The target is the MD-2-related lipid-recognition domain-containing protein from Entamoeba.

Target sequence: MFVLFILFTTLFAANIDYSICLPEPTQTEVIFTKVDGDPWPPVIGSKFKLNMVGVLDRYCETFIARPLLKMHNGDEWTPVPLGNKDLCGTVVRCPVLPGPISIKFEMEIPNMSPPGTYKGEFTFTDGDYNITCLGFMLDMK

Starting minibinder sequence: HPLSRREILEMMRRLRQIRRDSMPMYRRVQRRMRRRRRRQRQRPPDSEDDAEAQRLDALADEADNELLRLAQFFYRLARRQYRRLRRQLRRMQ

All structures here are computed, and every effect comes from comparing modelled interfaces, not from measurement.

Step 1 is F74L, in the binder's second helix. The starting design has no reliable pose, so Phe74 has no known partners. Predicted affinity decreases. The variant cannot be placed with confidence either, leaving no contacts to explain the drop, and the starting design remains the running best.

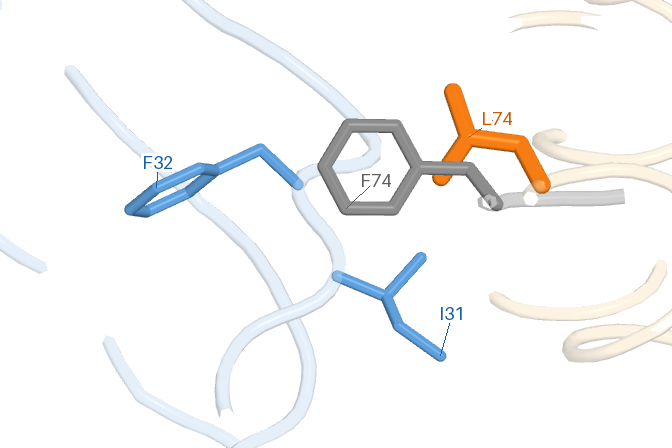
F74L near target Ile31 and Phe32, with the old binder laid onto the new pose; in close-ups the old side chain is gray, the new one orange and target residues blue. Each close-up shows one of several predicted models, with close polar atoms joined by dashes; the text follows the consensus of the predictions, so the two can differ.

Step 2, D21R, reverses a charge in the first helix, where Asp21 likewise has no established contacts. Predicted affinity increases, and this becomes the running best. The binder now adopts a defined pose, with Arg21 lying against the target's Met112. Arginine's long aliphatic stem probably suits that methionine better than a short carboxylate does.

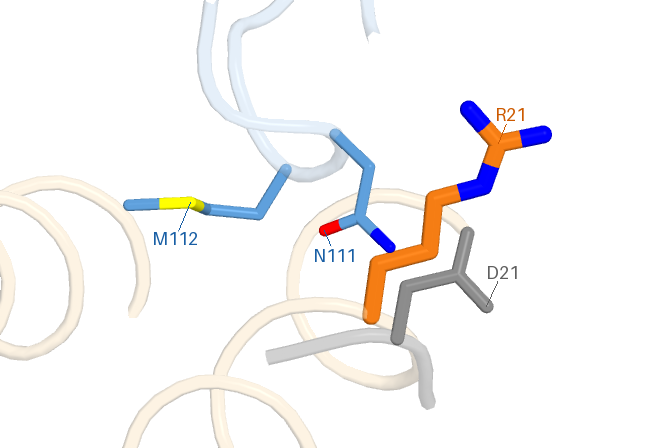
D21R with target Asn111 and Met112.

Step 3 makes L67R in the second helix, where Leu67 rests on the target's Pro110. The predicted effect is negative, so leucine stays. Arg67 loses the proline and only grazes target Met112, suggesting that this spot prefers a compact hydrophobic group to a long, charged one.

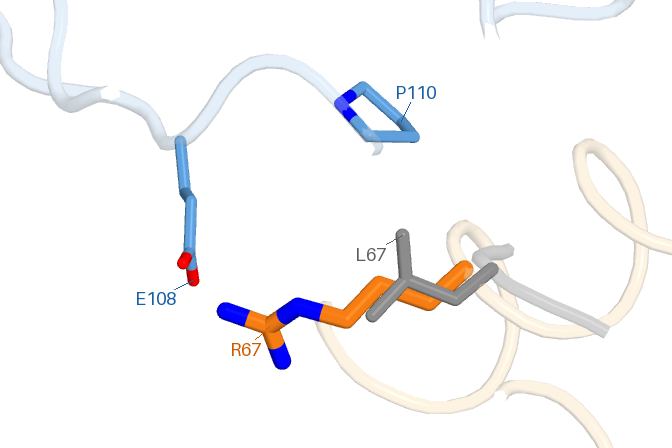
L67R with target Glu108 and Pro110.

Step 4 combines L70E/F73H/F74V along the second helix. On the target, Leu70 touches Pro81 and Leu82, Phe73 covers Thr78, Val80 and Pro81, and Phe74 meets Met71, Met112, Ser113 and Pro114. The variant comes out far behind in the prediction and is dropped. No dependable pose remains. Putting polar or smaller side chains against this largely nonpolar surface plausibly undoes the packing, though no single mutation can be blamed.

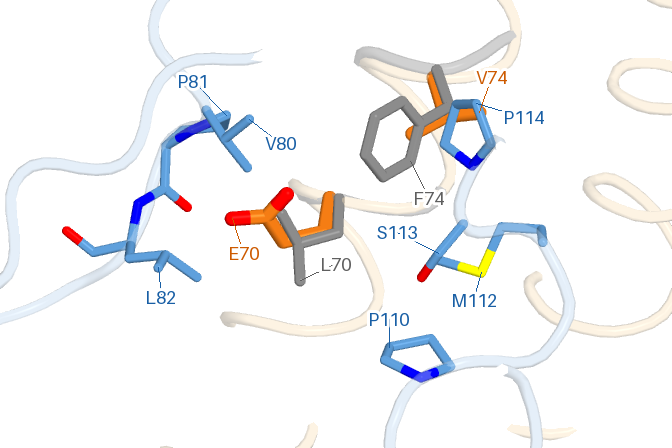
F74V and L70E near target Pro81, Leu82 and Met112, with the variant laid onto the earlier design's pose.

Step 5 is Q17R, at a first-helix glutamine with no steady target contact. The mutation is expected to help and joins the running best. Arg17 has no steady partner either, so the contacts do not explain the gain.

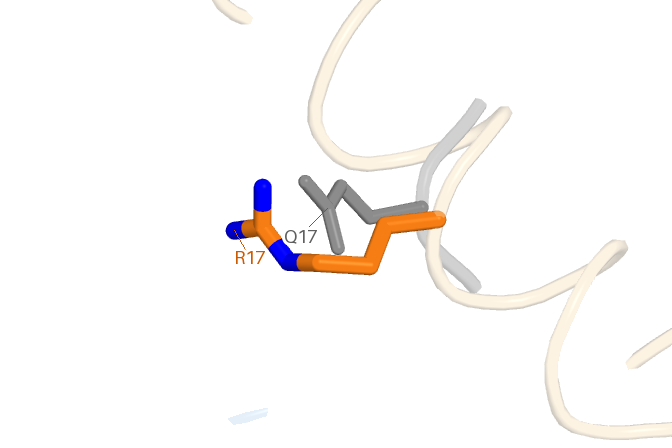
Q17R, with no target residue close enough to draw.

Step 6, Q81W, replaces a second-helix glutamine that touches and hydrogen-bonds to the target's Asn73. Predicted affinity falls, and Gln81 is retained. Tryptophan still leans on that asparagine, but without the hydrogen bond. A bulky ring seems a poor match for this small polar partner.

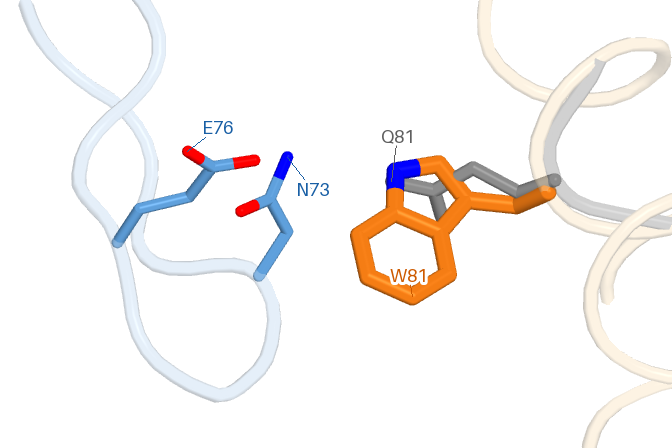
Q81W with target Asn73 and Glu76.

Step 7 pairs R21H/L70Y. Arg21 hydrogen-bonds to the backbone of target Asn111 and lies on target Met112, while Leu70 sits on the target's Pro81 and Leu82. Predicted affinity decreases sharply, and neither mutation is kept. The pose becomes uncertain again. Histidine may be too short to reach the backbone, and tyrosine too large for leucine's place, but the two effects cannot be separated.

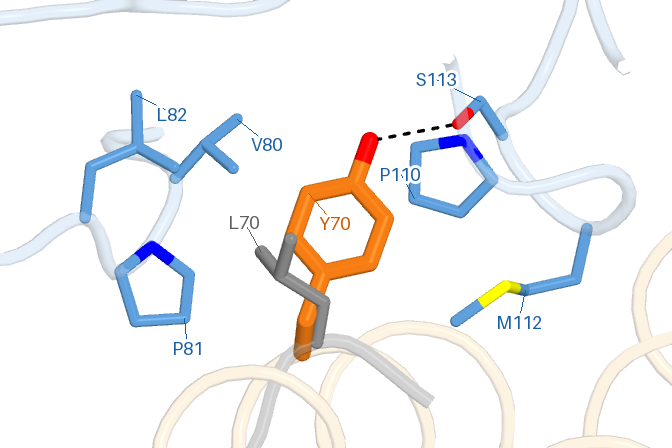
L70Y with target Pro81, Leu82 and Met112.

Step 8 tries L70I alone, changing the same leucine over the target's Pro81 and Leu82. The predicted effect is strongly negative, so Leu70 stays. Isoleucine keeps target Leu82 but trades Pro81 for Met112. The two side chains are equally large and hydrophobic, so shape is the likely issue: isoleucine branches nearer the backbone and fills space differently.

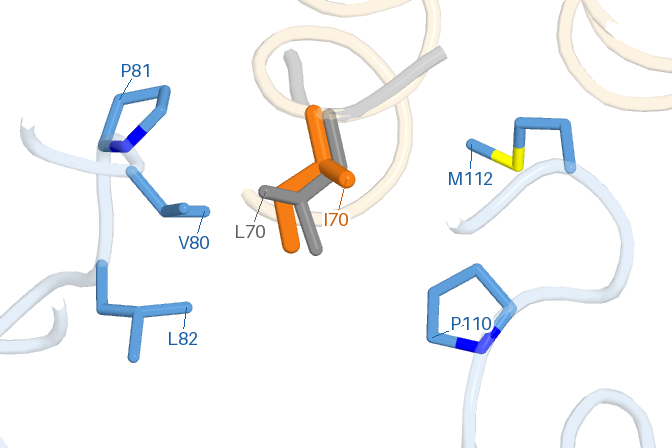
L70I with target Pro81, Leu82 and Met112.

Step 9 brings R14M to the first helix, where Arg14 makes no lasting contact with the target. This design comes out ahead in the prediction and takes over as the running best. Met14 settles on target Pro115, and the binder's Arg21 now also packs against target Asn111. A flexible, nonpolar side chain on the proline ring probably extends the hydrophobic interface.

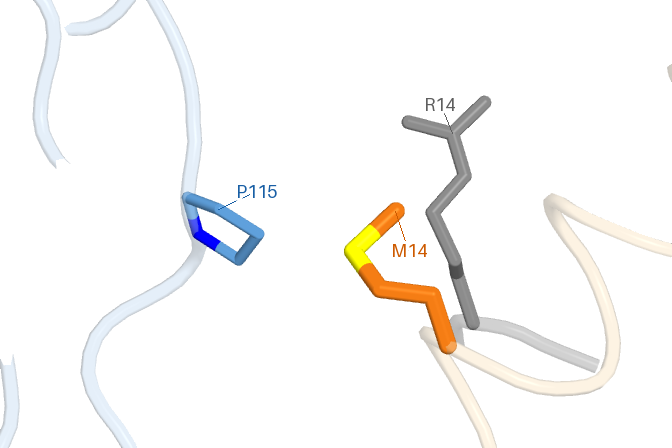
R14M with target Pro115.

Step 10 is A63M/E66D, both in the second helix. Ala63 has no steady partner, while Glu66 touches target Leu82, hydrogen-bonds to the backbone of target Gly83 and forms a salt bridge with target Lys85. Predicted affinity rises, and both mutations carry forward. Asp66 preserves those interactions, and Met63 reaches the target's Lys85, Phe105 and Met107. In the first helix, Arg28 and Arg32 gain salt bridges to target Glu108, and Ile18 picks up target Met112 as binder Ser22 loses it. Filling the space above alanine is a plausible contributor, though neither mutation is tested alone.

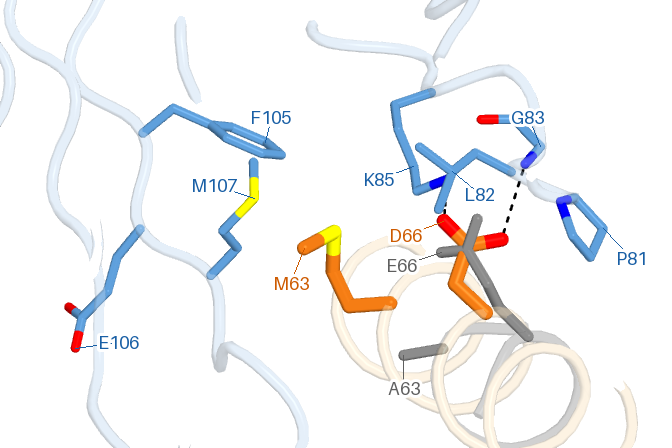
A63M and E66D with target Leu82, Gly83, Lys85, Phe105 and Met107.

Step 11, I18F, enlarges a first-helix residue nestled against the target's Met112 and Pro114. The mutation is expected to hurt and is set aside. Phe18 moves to target Pro115, which binder Met14 no longer touches. The binder's Arg21 loses its packing on target Asn111 and Met112, although binder Ser22 regains the methionine. The ring appears to disturb its neighbours' fit.

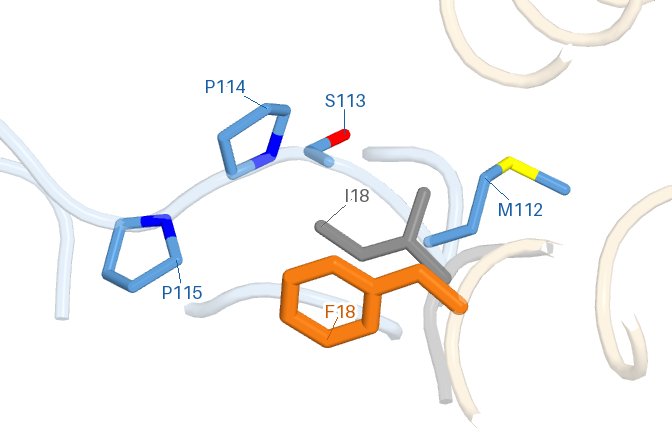
I18F with target Met112, Pro114 and Pro115.

Step 12 spans both helices with R28K/E62S/L67I. On the target side, Arg28 has a salt bridge to Glu108, Glu62 lies against Lys85, and Leu67 touches Glu108 and Pro110. The predicted effect is positive, and all three enter the running best. Lys28 only brushes the glutamate, Ser62 adds a hydrogen bond to the lysine, and Ile67 keeps leucine's partners. Binder Met25 gains target Asn111, while binder Gln81 loses its hydrogen bond to target Asn73. The new bond and packing may outweigh the losses, but the credit cannot be divided.

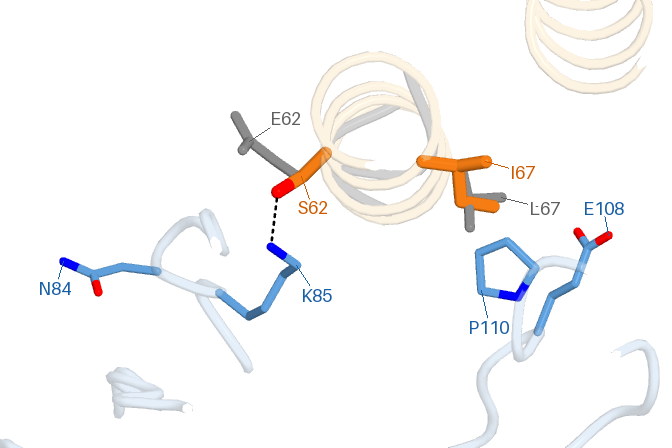
L67I and E62S with target Lys85, Glu108 and Pro110.

Step 13 is M23P, at a first-helix methionine without a steady target partner. Predicted affinity holds about level, and the running best is unchanged. Pro23 also stays clear of the target, while binder Ser22 picks up target Met112. Proline often disrupts helices, but no cost is apparent here.

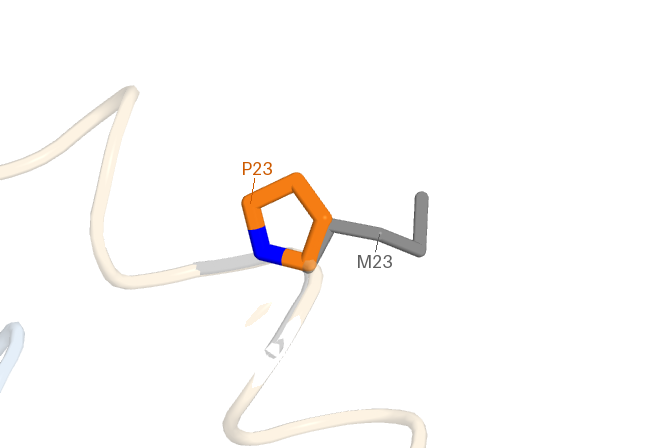
M23P, with no target residue close enough to draw.

Step 14, F73V, shrinks the side chain covering the target's Thr78, Val80 and Pro81. The predicted effect is roughly neutral, and Phe73 stays. Valine keeps only the proline, and binder Leu77 loses target Met71. However, binder Arg69 gains target Pro81 and binder Phe74 gains target Val80, so neighbours may make up for the missing ring.

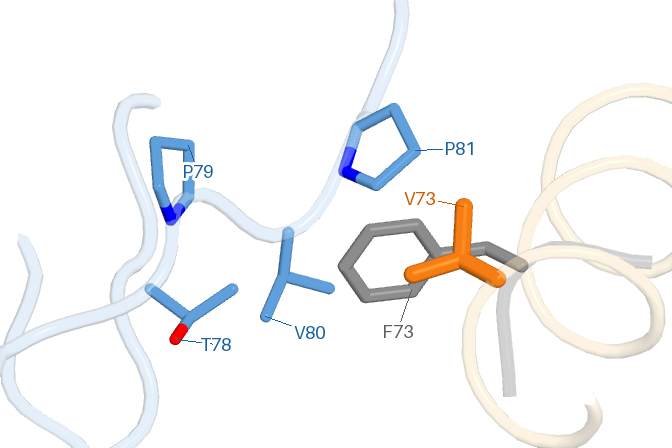
F73V with target Thr78, Val80 and Pro81.

Step 15 makes I18D, again at the isoleucine against target Met112 and Pro114. Predicted affinity falls, and the mutation is discarded. Asp18 scarcely reaches the methionine, and binder Met14 loses target Pro115, although binder Gln81 recovers its hydrogen bond to target Asn73. Together with step 11, this suggests that position 18 needs both nonpolar character and moderate size.

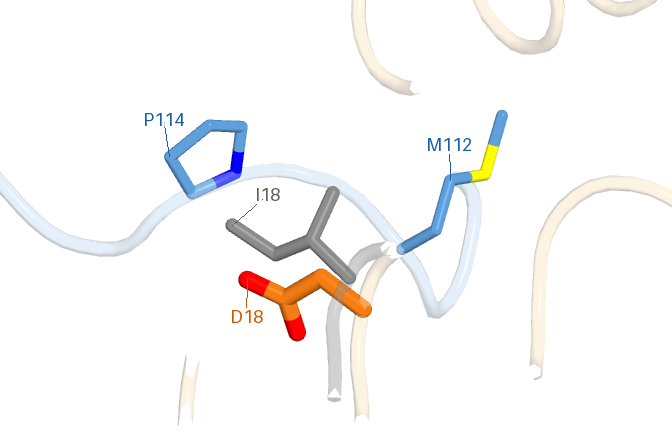
I18D with target Met112 and Pro114.

Step 16 is M63F, where methionine contacts the target's Lys85, Phe105 and Met107. The variant comes out about even in the prediction, so Met63 remains. Phe63 keeps the same partners, and binder Arg69 adds target Pro81. This site seems to accept either large hydrophobic side chain.

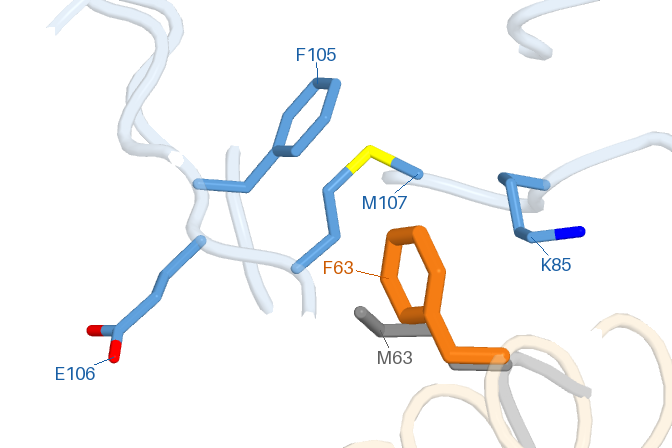
M63F with target Lys85, Phe105 and Met107.

Step 17, A51E, puts a charge at a second-helix alanine with no regular target contact. It is expected to make little difference and is not adopted. Glu51 finds no steady partner, which likely explains the tolerance. Elsewhere, binder Arg55 gains a hydrogen bond to the backbone of target Cys88, and binder Leu77 loses target Met71.

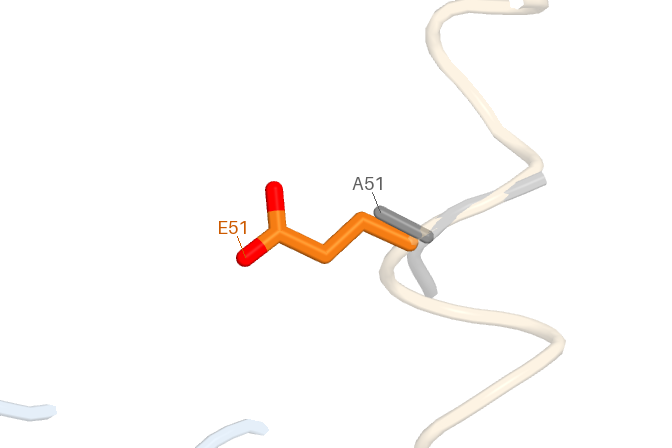
A51E, with no target residue close enough to draw.

Step 18 is Q81N, shortening a glutamine that now only skims the target's Asn73. Predicted affinity hardly moves, and the running best stands. Asn81 does hydrogen-bond to that asparagine, but the bond seems worth little by itself. Since either amide is tolerated, tryptophan's trouble in step 6 may have been mainly its bulk.

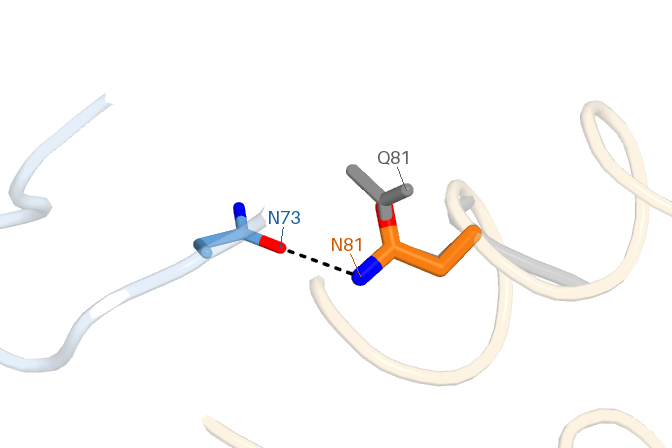
Q81N with target Asn73.

Step 19, R55K, changes a second-helix arginine lying on the target's Gly89. Predicted affinity is essentially unchanged, and Arg55 is retained. Lys55 keeps the glycine contact and adds a salt bridge to target Asp86. Such a pair at the edge of an interface may gain little over contact with water.

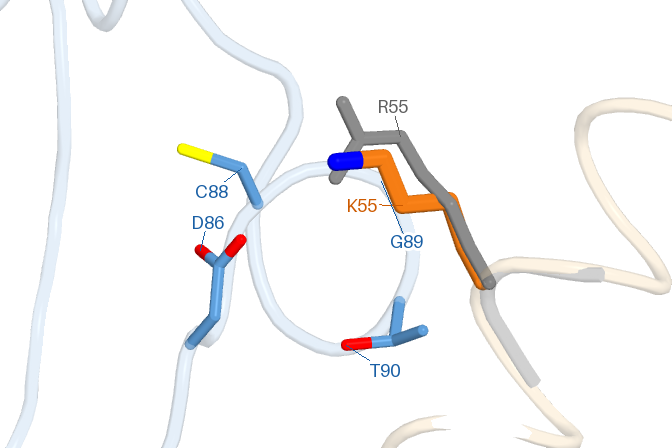
R55K with target Asp86 and Gly89.

The best design overall comes from step 12 and carries R14M/Q17R/D21R/R28K/E62S/A63M/E66D/L67I. It comes out far ahead of the start in the prediction, with a confidently modelled interface.

Final sequence: HPLSRREILEMMRMLRRIRRRSMPMYRKVQRRMRRRRRRQRQRPPDSEDDAEAQRLDALADSMDNDILRLAQFFYRLARRQYRRLRRQLRRMQ

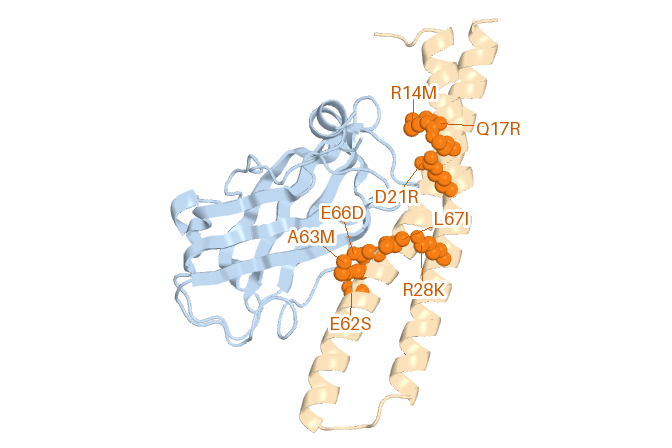
The final complex, with the target pale blue, the binder pale orange and side chains that differ from the start shown as orange spheres.

Against this target, the predictions favor well-fitted hydrophobic side chains on the loops around its Pro81 and Met112. In the binder's second helix, that means leucine specifically at 70, on target Pro81 and Leu82, with Phe74 on target Met112 to Pro114. Position 67 suits leucine or isoleucine against target Pro110, and position 63 methionine or phenylalanine against target Phe105 and Met107. Position 73 accepts valine as well as phenylalanine. In the first helix, the predictions favor Met14 on target Pro115, Ile18 on target Met112 and Pro114, and Arg21 reaching the backbone of target Asn111. Arg17 is also favored, for no visible reason.

Polar contacts border this core: an acidic residue at binder position 66 and Ser62 engage target Lys85, and binder Arg32 pairs with target Glu108. Extra polar bonds from binder positions 55 and 81 bring no clear predicted gain. The predictions argue against aspartate or phenylalanine at binder position 18, arginine at 67, tryptophan at 81 and, above all, replacing Leu70, even with isoleucine.